Q: The target is a BlaI/MecI/CopY family transcriptional regulator: MEYKLGEIEMKFADLIWENEPITSGELAKRCEKALCWKKSTTYTILRRVCDRGLFRNDSGIVTSCVSKMEFLTKRSEQFVEDTFEGSLPRFLTAFTAGKRLSEREVAALKKIIEANSR

The starting antibody Fv, numbered sequentially along each chain, is: VH: EVQLVQSGAEVKKPGASVKVSCKASGYTSDSVRTHWVRQAPGQGLEWIGGIIPYIDSAKYRQKFQGRVTMTADTSTSTVYMELSSLRSEDTAVYYCARGDTEYYFSPLGYDMAVWGQGTLVTVSS VL: DVQVTQSPSSLSASVGDRVTITCRSSQSASYRKYLSSLSWYLHKPGKAPQLLIYEAFLNGSGVPDRFSGSGSGTDFTLTISSLQPEDFATYYCMQGLKSPPTFGQGTKVEIK

In silico complex, binder last:
Amino acid sequence: MEYKLGEIEMKFADLIWENEPITSGELAKRCEKALCWKKSTTYTILRRVCDRGLFRNDSGIVTSCVSKMEFLTKRSEQFVEDTFEGSLPRFLTAFTAGKRLSEREVAALKKIIEANSR
Amino acid sequence: EVQLVQSGAEVKKPGASVKVSCKASGYTSDSVRTHWVRQAPGQGLEWIGGIIPYIDSAKYRQKFQGRVTMTADTSTSTVYMELSSLRSEDTAVYYCARGDTEYYFSPLGYDMAVWGQGTLVTVSS
Amino acid sequence: DVQVTQSPSSLSASVGDRVTITCRSSQSASYRKYLSSLSWYLHKPGKAPQLLIYEAFLNGSGVPDRFSGSGSGTDFTLTISSLQPEDFATYYCMQGLKSPPTFGQGTKVEIK
């Protein structure tokens, strides 16, 4: 499964995560107001994200298969795996190539790493 | 740097409504939840609700459901909270607050890194 | 709603003292083994609250290292290693894992 959404799809996903469980009809109304989407566009995109296993449409009741937090976590893991062969050090090396980390950022990262090692 | 600037103090009678504005200046994201928190005299902090502007989606604490409406105007980076059917118990300082995109590890968006200066709402006969 | 209780409700301390405030949540605020949606705020009369600690243990922007947070599950602690004159204030913890987010009742730290 690919944990990747374009900018507009992310707005759509946020509407579901914020309001689930939600009927597909109510979702279409919210998308018309917030995204200026026609109803047909909403159903097309809904079907697409459901086919990808991110959301479920059970007889017109839309729910998520993964929480927003789980989605963001998996997307981060998948990016590091796909681009940096699962190596956090390689990712951090690339991320910091053009910038130095501030003293505050270094301190926060140390705390996070220490907390995660238990 | 983001700053939140709120509208000025209000004096209202019981049964009236109040609408408080919260304008963001500096760089900000419409995808970040803006919260409203109040403190009545002698009391602690109380979350009222929050709105994510770019999807125009608001959630409210149950006790305020039906009396509060939160809206956003993304063209002016302004969020509004309207509280109706005011009672003397609604006398409080009302704060808007939001998360900071610097806190990438708080995906639920309830951390409140940036606060407005507060708006005193006084409800009296 | 998740109940959040702080201890003590108030305390008196002198500049230089080590201060410890505890926060207990009626439901776990942890969403992973090491990650908790628990934050600490400082509030002075006439001023907006200020974020001190987020994710139970990370310092907010510009927050000095004398402030530190720890804990997981239902029990959390804010520590001020050496109290300064500007630290006399009311402190609140907040759980943000379950909607609605809920604050503790506050801990007032007063000058002795």

A: All structures and effects on binding here are computed predictions, not measurements.

Q: What does the first trial, light Tyr31His + Leu58Arg, do?

A: Predicted affinity decreases sharply. In the starting design, light Tyr31 rests on target Met69, and light Leu58 on target Ala108, Lys111 and Ile112. Arginine plausibly suits that greasy, positively charged patch poorly, but the variant cannot be placed reliably, so its contacts are unknown.

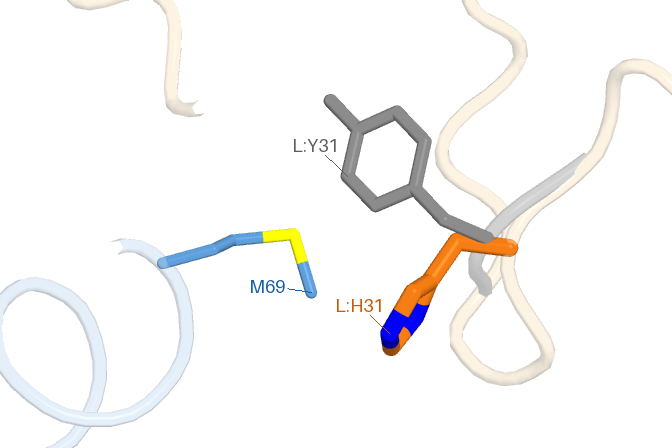
Light Tyr31His, overlaid on the earlier pose beside target Met69, with the old side chain gray, the new one orange and the target blue. In every panel, a dashed line is a polar contact in that particular model; only those that persist from model to model count as bonds in the text.

Q: What about heavy Ile55Thr + light Phe57Lys?

A: It scores far below the start. Heavy Ile55 lies against target Lys11, Asp14, Leu15 and Glu18, while light Phe57 covers target Lys111, Ile112 and Ala115. No dependable pose emerges, but both substitutions remove hydrophobic surface that these helices probably favor.

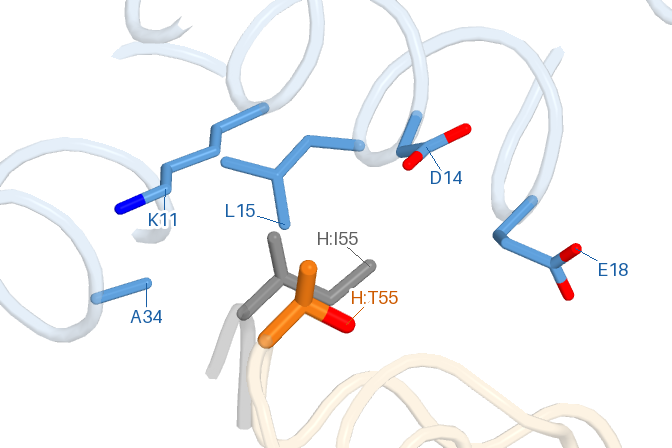
Heavy Ile55Thr with target Lys11, Asp14, Leu15 and Glu18.

Q: And heavy Ile52Leu + Ser57Thr?

A: This pair comes out ahead in the prediction and becomes the best design so far. Heavy Leu52 packs against target Glu18, which isoleucine only grazes. Heavy Thr57 gives up serine's hydrogen bond to target Asn19. Leucine's different branching may improve the fit, though this trial cannot separate the substitutions.

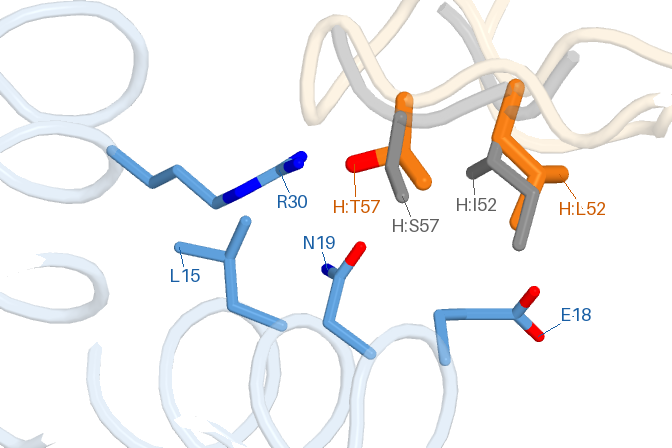
Heavy Ile52Leu + Ser57Thr with target Leu15, Glu18, Asn19 and Arg30.

Q: How does light Tyr31Phe fare?

A: Predicted affinity increases, and the substitution is kept. Without the hydroxyl, the ring extends its packing from target Met69 to Glu70 and Thr73, and neighboring light Arg32 gains a salt bridge to target Glu70. A closer fit along this helix seems to outweigh losses elsewhere, including heavy Lys59's hydrogen bond to the target Glu18 backbone.

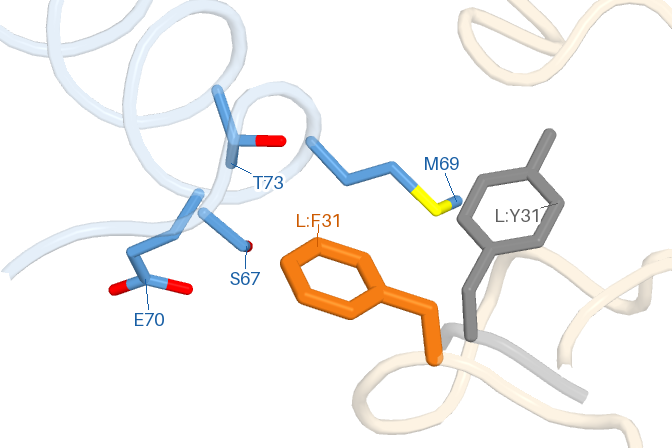
Light Tyr31Phe with target Met69, Glu70 and Thr73.

Q: What happens with light Arg32His + Asn59Trp?

A: It underperforms the best design so far in silico. Histidine loses arginine's salt bridges to target Glu70 and Glu77. Tryptophan trades a hydrogen bond to target Lys111 for packing on target Arg104 and Ala107, while light Leu58 slips off target Lys111 and Ile112. The new contacts apparently do not repay those losses.

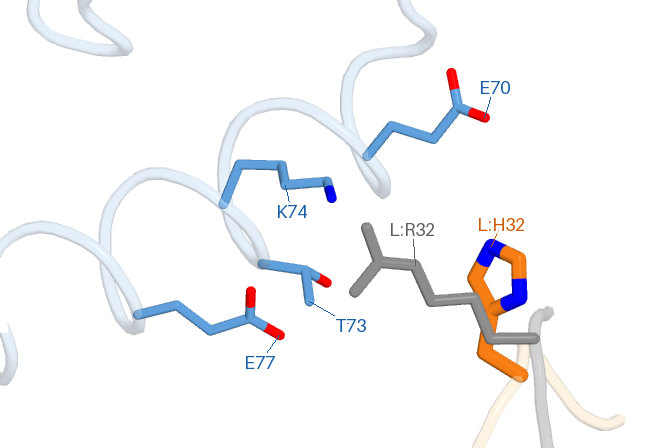
Light Arg32His with target Glu70, Thr73, Lys74 and Glu77.

Q: And light Phe31Gly + Leu58Trp?

A: The pair is predicted to destabilize the complex greatly. Glycine has no side chain to lay on target Met69, Glu70 and Thr73. Tryptophan, though larger than leucine, keeps only target Ile112, which light Phe57 no longer reaches. Lost packing at either site could be responsible.

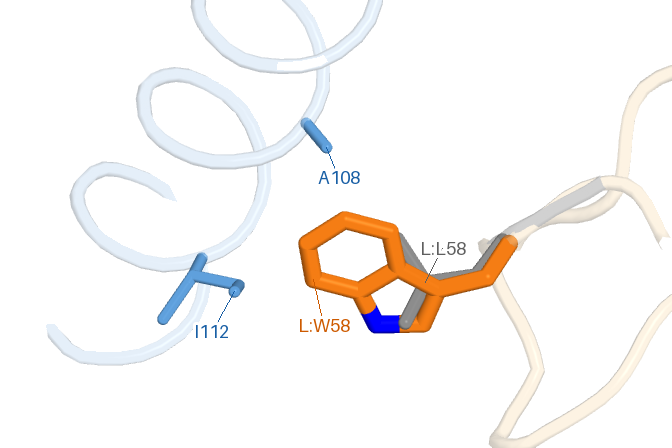
Light Leu58Trp with target Ala108 and Ile112, the old binder overlaid on the new pose.

Q: What does heavy Asp111Leu + light Ser37Leu do?

A: It scores above the best design so far, and both substitutions carry forward. Light Leu37 reaches target Met69, a good hydrophobic partner, where serine has no lasting contact. Heavy position 111 makes no stable target contact before or after, so any effect there is probably indirect. Heavy Tyr104 also gains packing on target Arg104, and heavy Pro107 a backbone hydrogen bond to target Lys68. Neither substitution can take sole credit.

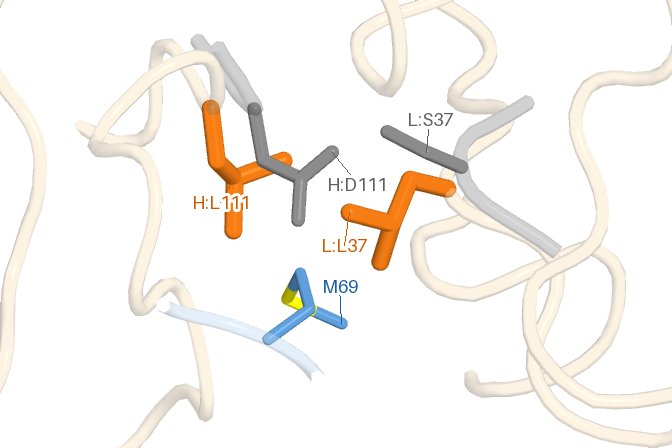
Heavy Asp111Leu + light Ser37Leu with target Met69.

Q: What about light Arg32Glu alone?

A: Predicted affinity decreases. Arginine pairs with target Glu70 and Glu77 and leans on Thr73, whereas glutamate holds none of these, presumably repelled by the acidic surface. Heavy Tyr103 and Tyr104 also let go of target Arg104.

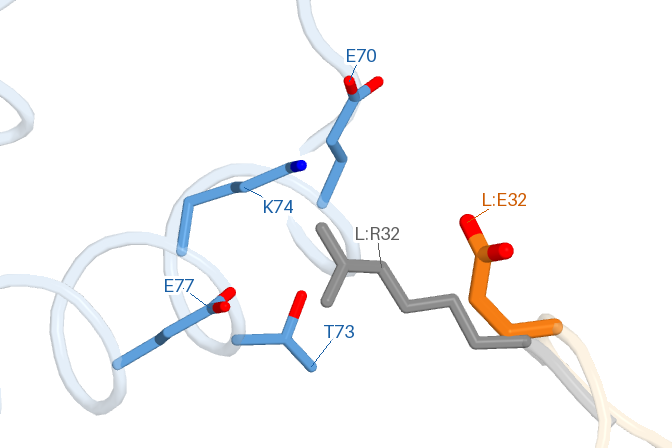
Light Arg32Glu with target Glu70, Thr73, Lys74 and Glu77.

Q: How does heavy Asp56Trp + Lys59His compare?

A: It is about level in the prediction and is not kept. Tryptophan replaces a salt bridge to target Lys33 with packing across Lys33 and Ala34. Histidine hydrogen-bonds to target Glu18 in place of lysine's salt bridge. These may be even exchanges, or opposing effects that cancel.

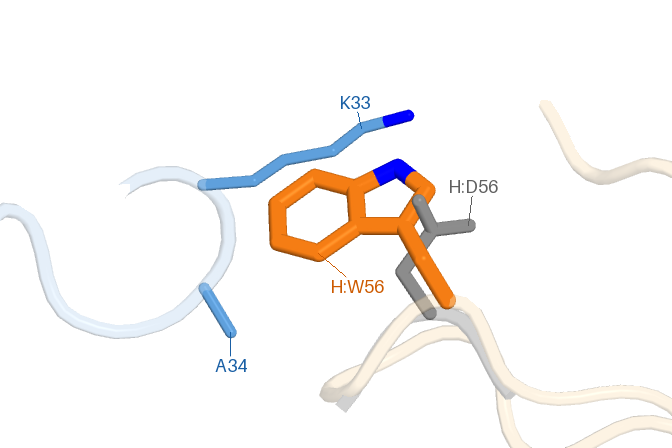
Heavy Asp56Trp with target Lys33 and Ala34.

Q: And light Phe57Tyr?

A: Predicted affinity is essentially unchanged, so phenylalanine stays. Either ring covers target Lys111, Ile112 and Ala115, suggesting that the ring does the work and the hydroxyl is merely tolerated.

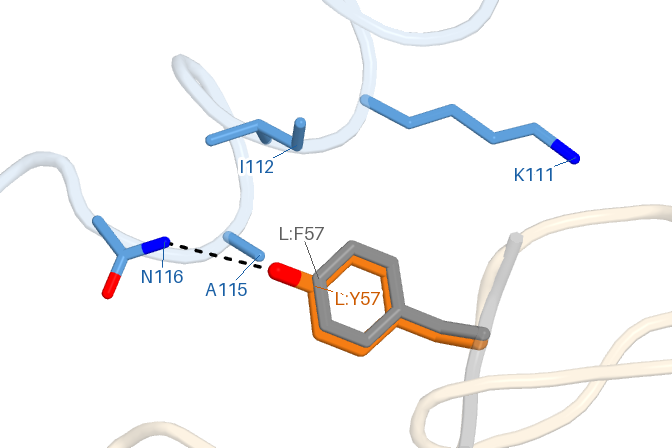
Light Phe57Tyr with target Lys111, Ile112, Ala115 and Asn116.

Q: What comes of heavy Pro107Trp + light Leu58Asp?

A: It comes out far behind in the prediction. Tryptophan retains target Leu72 but loses proline's packing on target Met69 and backbone hydrogen bond to Lys68. Aspartate forms a salt bridge with target Lys111 but gives up leucine's packing on that helix. A new charge pair seems unable to cover the combined losses.

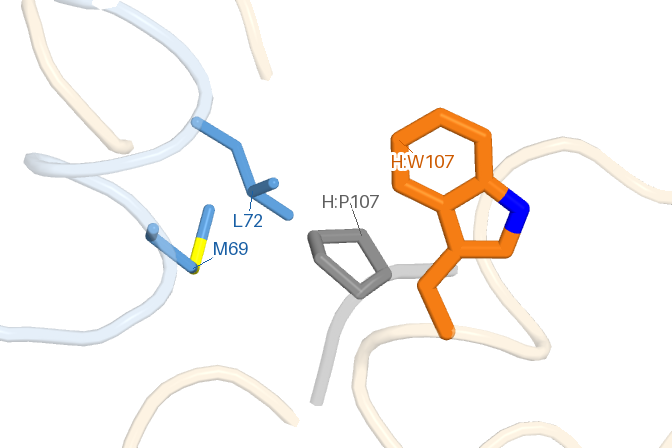
Heavy Pro107Trp with target Met69 and Leu72.

Q: What if heavy Thr57Ser restores the starting residue?

A: It scores about the same, and threonine stays. Threonine only brushes the target; serine regains the hydrogen bond to target Asn19, while heavy Ile55 loses target Glu18. This suggests that heavy Leu52 supplies the gain in the third trial, although the background now differs.

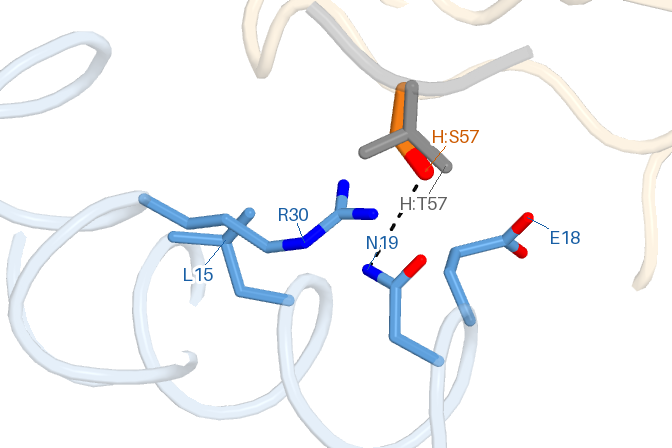
Heavy Thr57Ser with target Leu15, Glu18, Asn19 and Arg30.

Q: And heavy Asp56Tyr + light Ser61His?

A: It roughly ties in silico and is not adopted. Tyrosine, like tryptophan, lies on target Lys33 and Ala34 without aspartate's salt bridge. Histidine packs against target Arg104, which serine hardly reaches. Heavy Pro107 loses target Lys68 and Leu72, possibly offsetting the added packing.

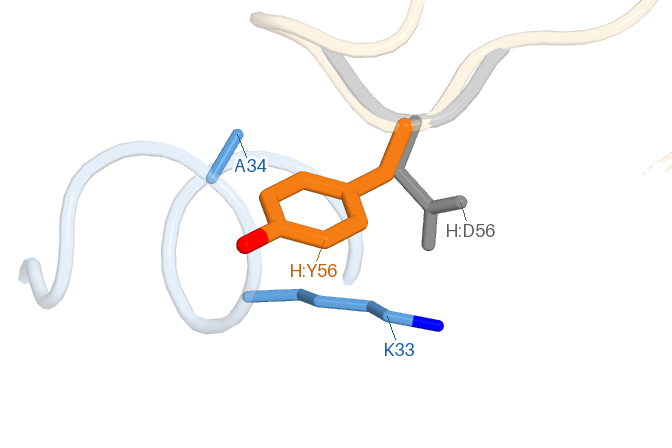
Heavy Asp56Tyr with target Lys33 and Ala34.

Q: How does heavy Ile55Tyr + light Leu58Arg fare?

A: Predicted affinity decreases steeply. With no trustworthy pose, contacts cannot explain it. Tyrosine may be too bulky for isoleucine's place against target Leu15, and arginine again puts a positive charge where leucine meets target Lys111.

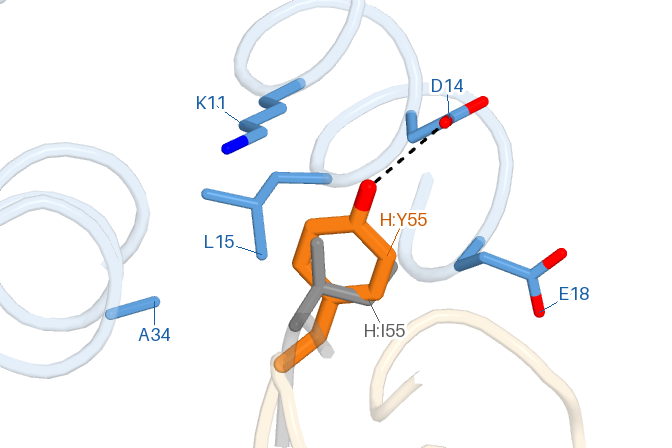
Heavy Ile55Tyr with target Lys11, Asp14, Leu15 and Glu18.

Q: What about heavy Thr57Tyr + light Arg32Asn?

A: It scores far below the best design so far. Tyrosine engages target Glu18 and Asn19 more closely than threonine, but heavy Ile55 loses its contact with that glutamate. Asparagine drops arginine's salt bridges to target Glu70 and Glu77. That loss likely contributes, though tyrosine may carry its own cost.

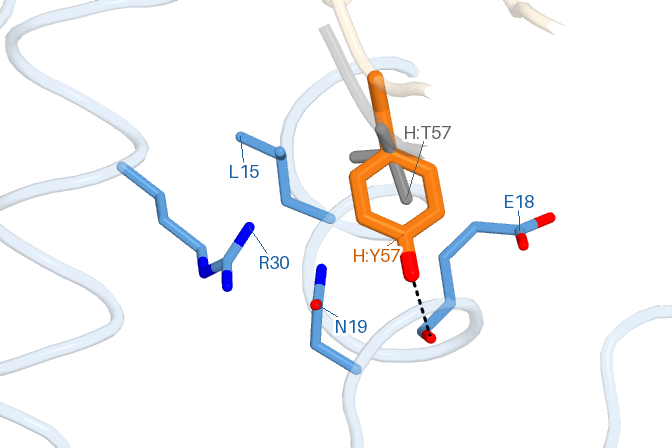
Heavy Thr57Tyr with target Leu15, Glu18, Asn19 and Arg30.

Q: What does heavy Leu108Phe + light Arg32Asp do?

A: It is predicted to destabilize the complex severely. Phenylalanine loses leucine's contact with target Met69, and aspartate, probably repelled, loses arginine's hold on target Glu70, Thr73 and Glu77. The binder shifts, and heavy Tyr103 and Tyr104 part from target Arg104.

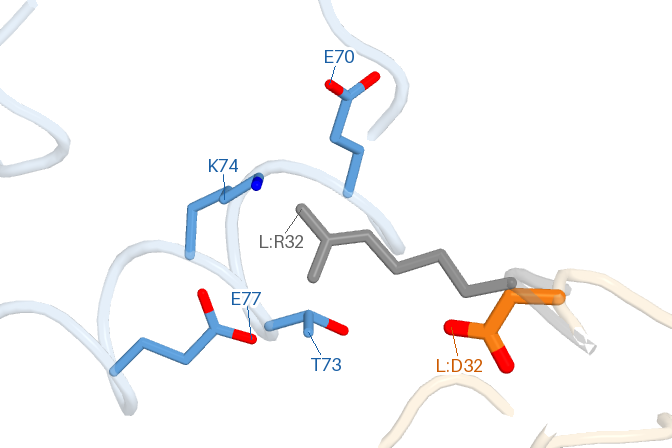
Light Arg32Asp with target Glu70, Thr73, Lys74 and Glu77.

Q: And heavy Arg33Asn + light Ser61Asp?

A: In silico, it underperforms by a wide margin. Asparagine loses arginine's salt bridge to target Glu18. Aspartate turns serine's faint contact with target Arg104 into a salt bridge, but heavy Tyr103 and Tyr104 lose that residue. The new pairing appears to be worth less than what is lost.

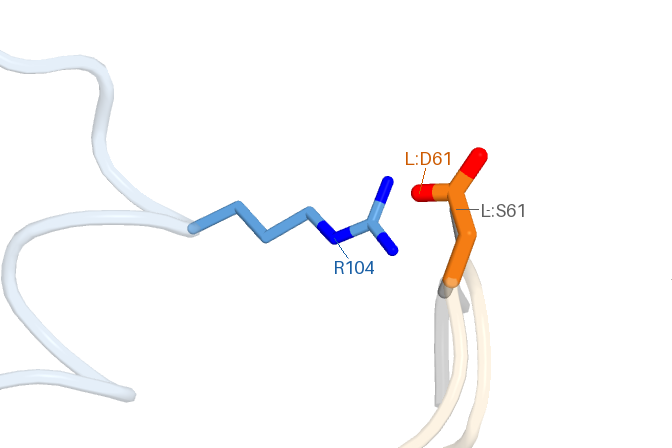
Light Ser61Asp with target Arg104.

Q: Which design is best overall?

A: The design from the seventh trial, which comes out far ahead of the start in the prediction and has a confidently modelled interface. It carries heavy Ile52Leu + Ser57Thr + Asp111Leu and light Tyr31Phe + Ser37Leu: VH: EVQLVQSGAEVKKPGASVKVSCKASGYTSDSVRTHWVRQAPGQGLEWIGGILPYIDTAKYRQKFQGRVTMTADTSTSTVYMELSSLRSEDTAVYYCARGDTEYYFSPLGYLMAVWGQGTLVTVSS VL: DVQVTQSPSSLSASVGDRVTITCRSSQSASFRKYLSLLSWYLHKPGKAPQLLIYEAFLNGSGVPDRFSGSGSGTDFTLTISSLQPEDFATYYCMQGLKSPPTFGQGTKVEIK

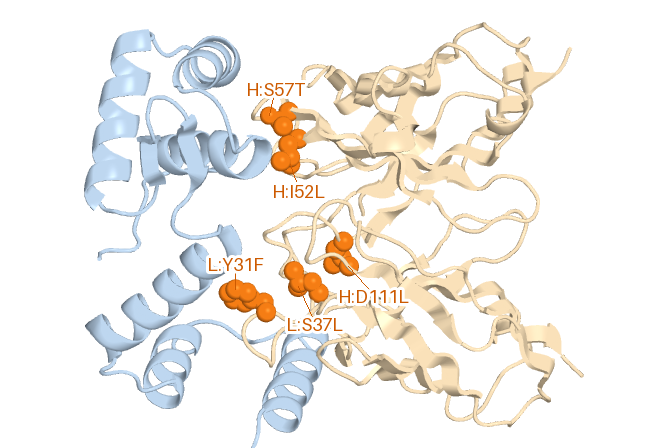
The final complex, with the target pale blue, the binder pale orange and side chains that differ from the start as orange spheres.

Q: What does this target want from a binder?

A: The predictions favor hydrophobic packing on its helices, flanked by matching charges. Around target Met69, that means light Phe31 and Leu37 with heavy Pro107 and Leu108, plus a positive light Arg32 for target Glu70 and Glu77. Near target Leu15 and Glu18, they favor aliphatic heavy Leu52 and Ile55, with heavy Arg33 supplying the countercharge. Target Lys111 and Ile112 suit an aromatic ring at light 57 and leucine at light 58, while heavy Tyr103 and Tyr104 hold target Arg104.

Heavy 56 and 59 appear more tolerant, and heavy 57 accepts serine or threonine. The predictions disfavor reversing light Arg32's charge and, on evidence from paired substitutions only, removing heavy Arg33, putting charge or extra bulk at light 58, or making heavy 55 polar or bulky. They favor adding contacts while the existing packing and salt bridges stay largely intact.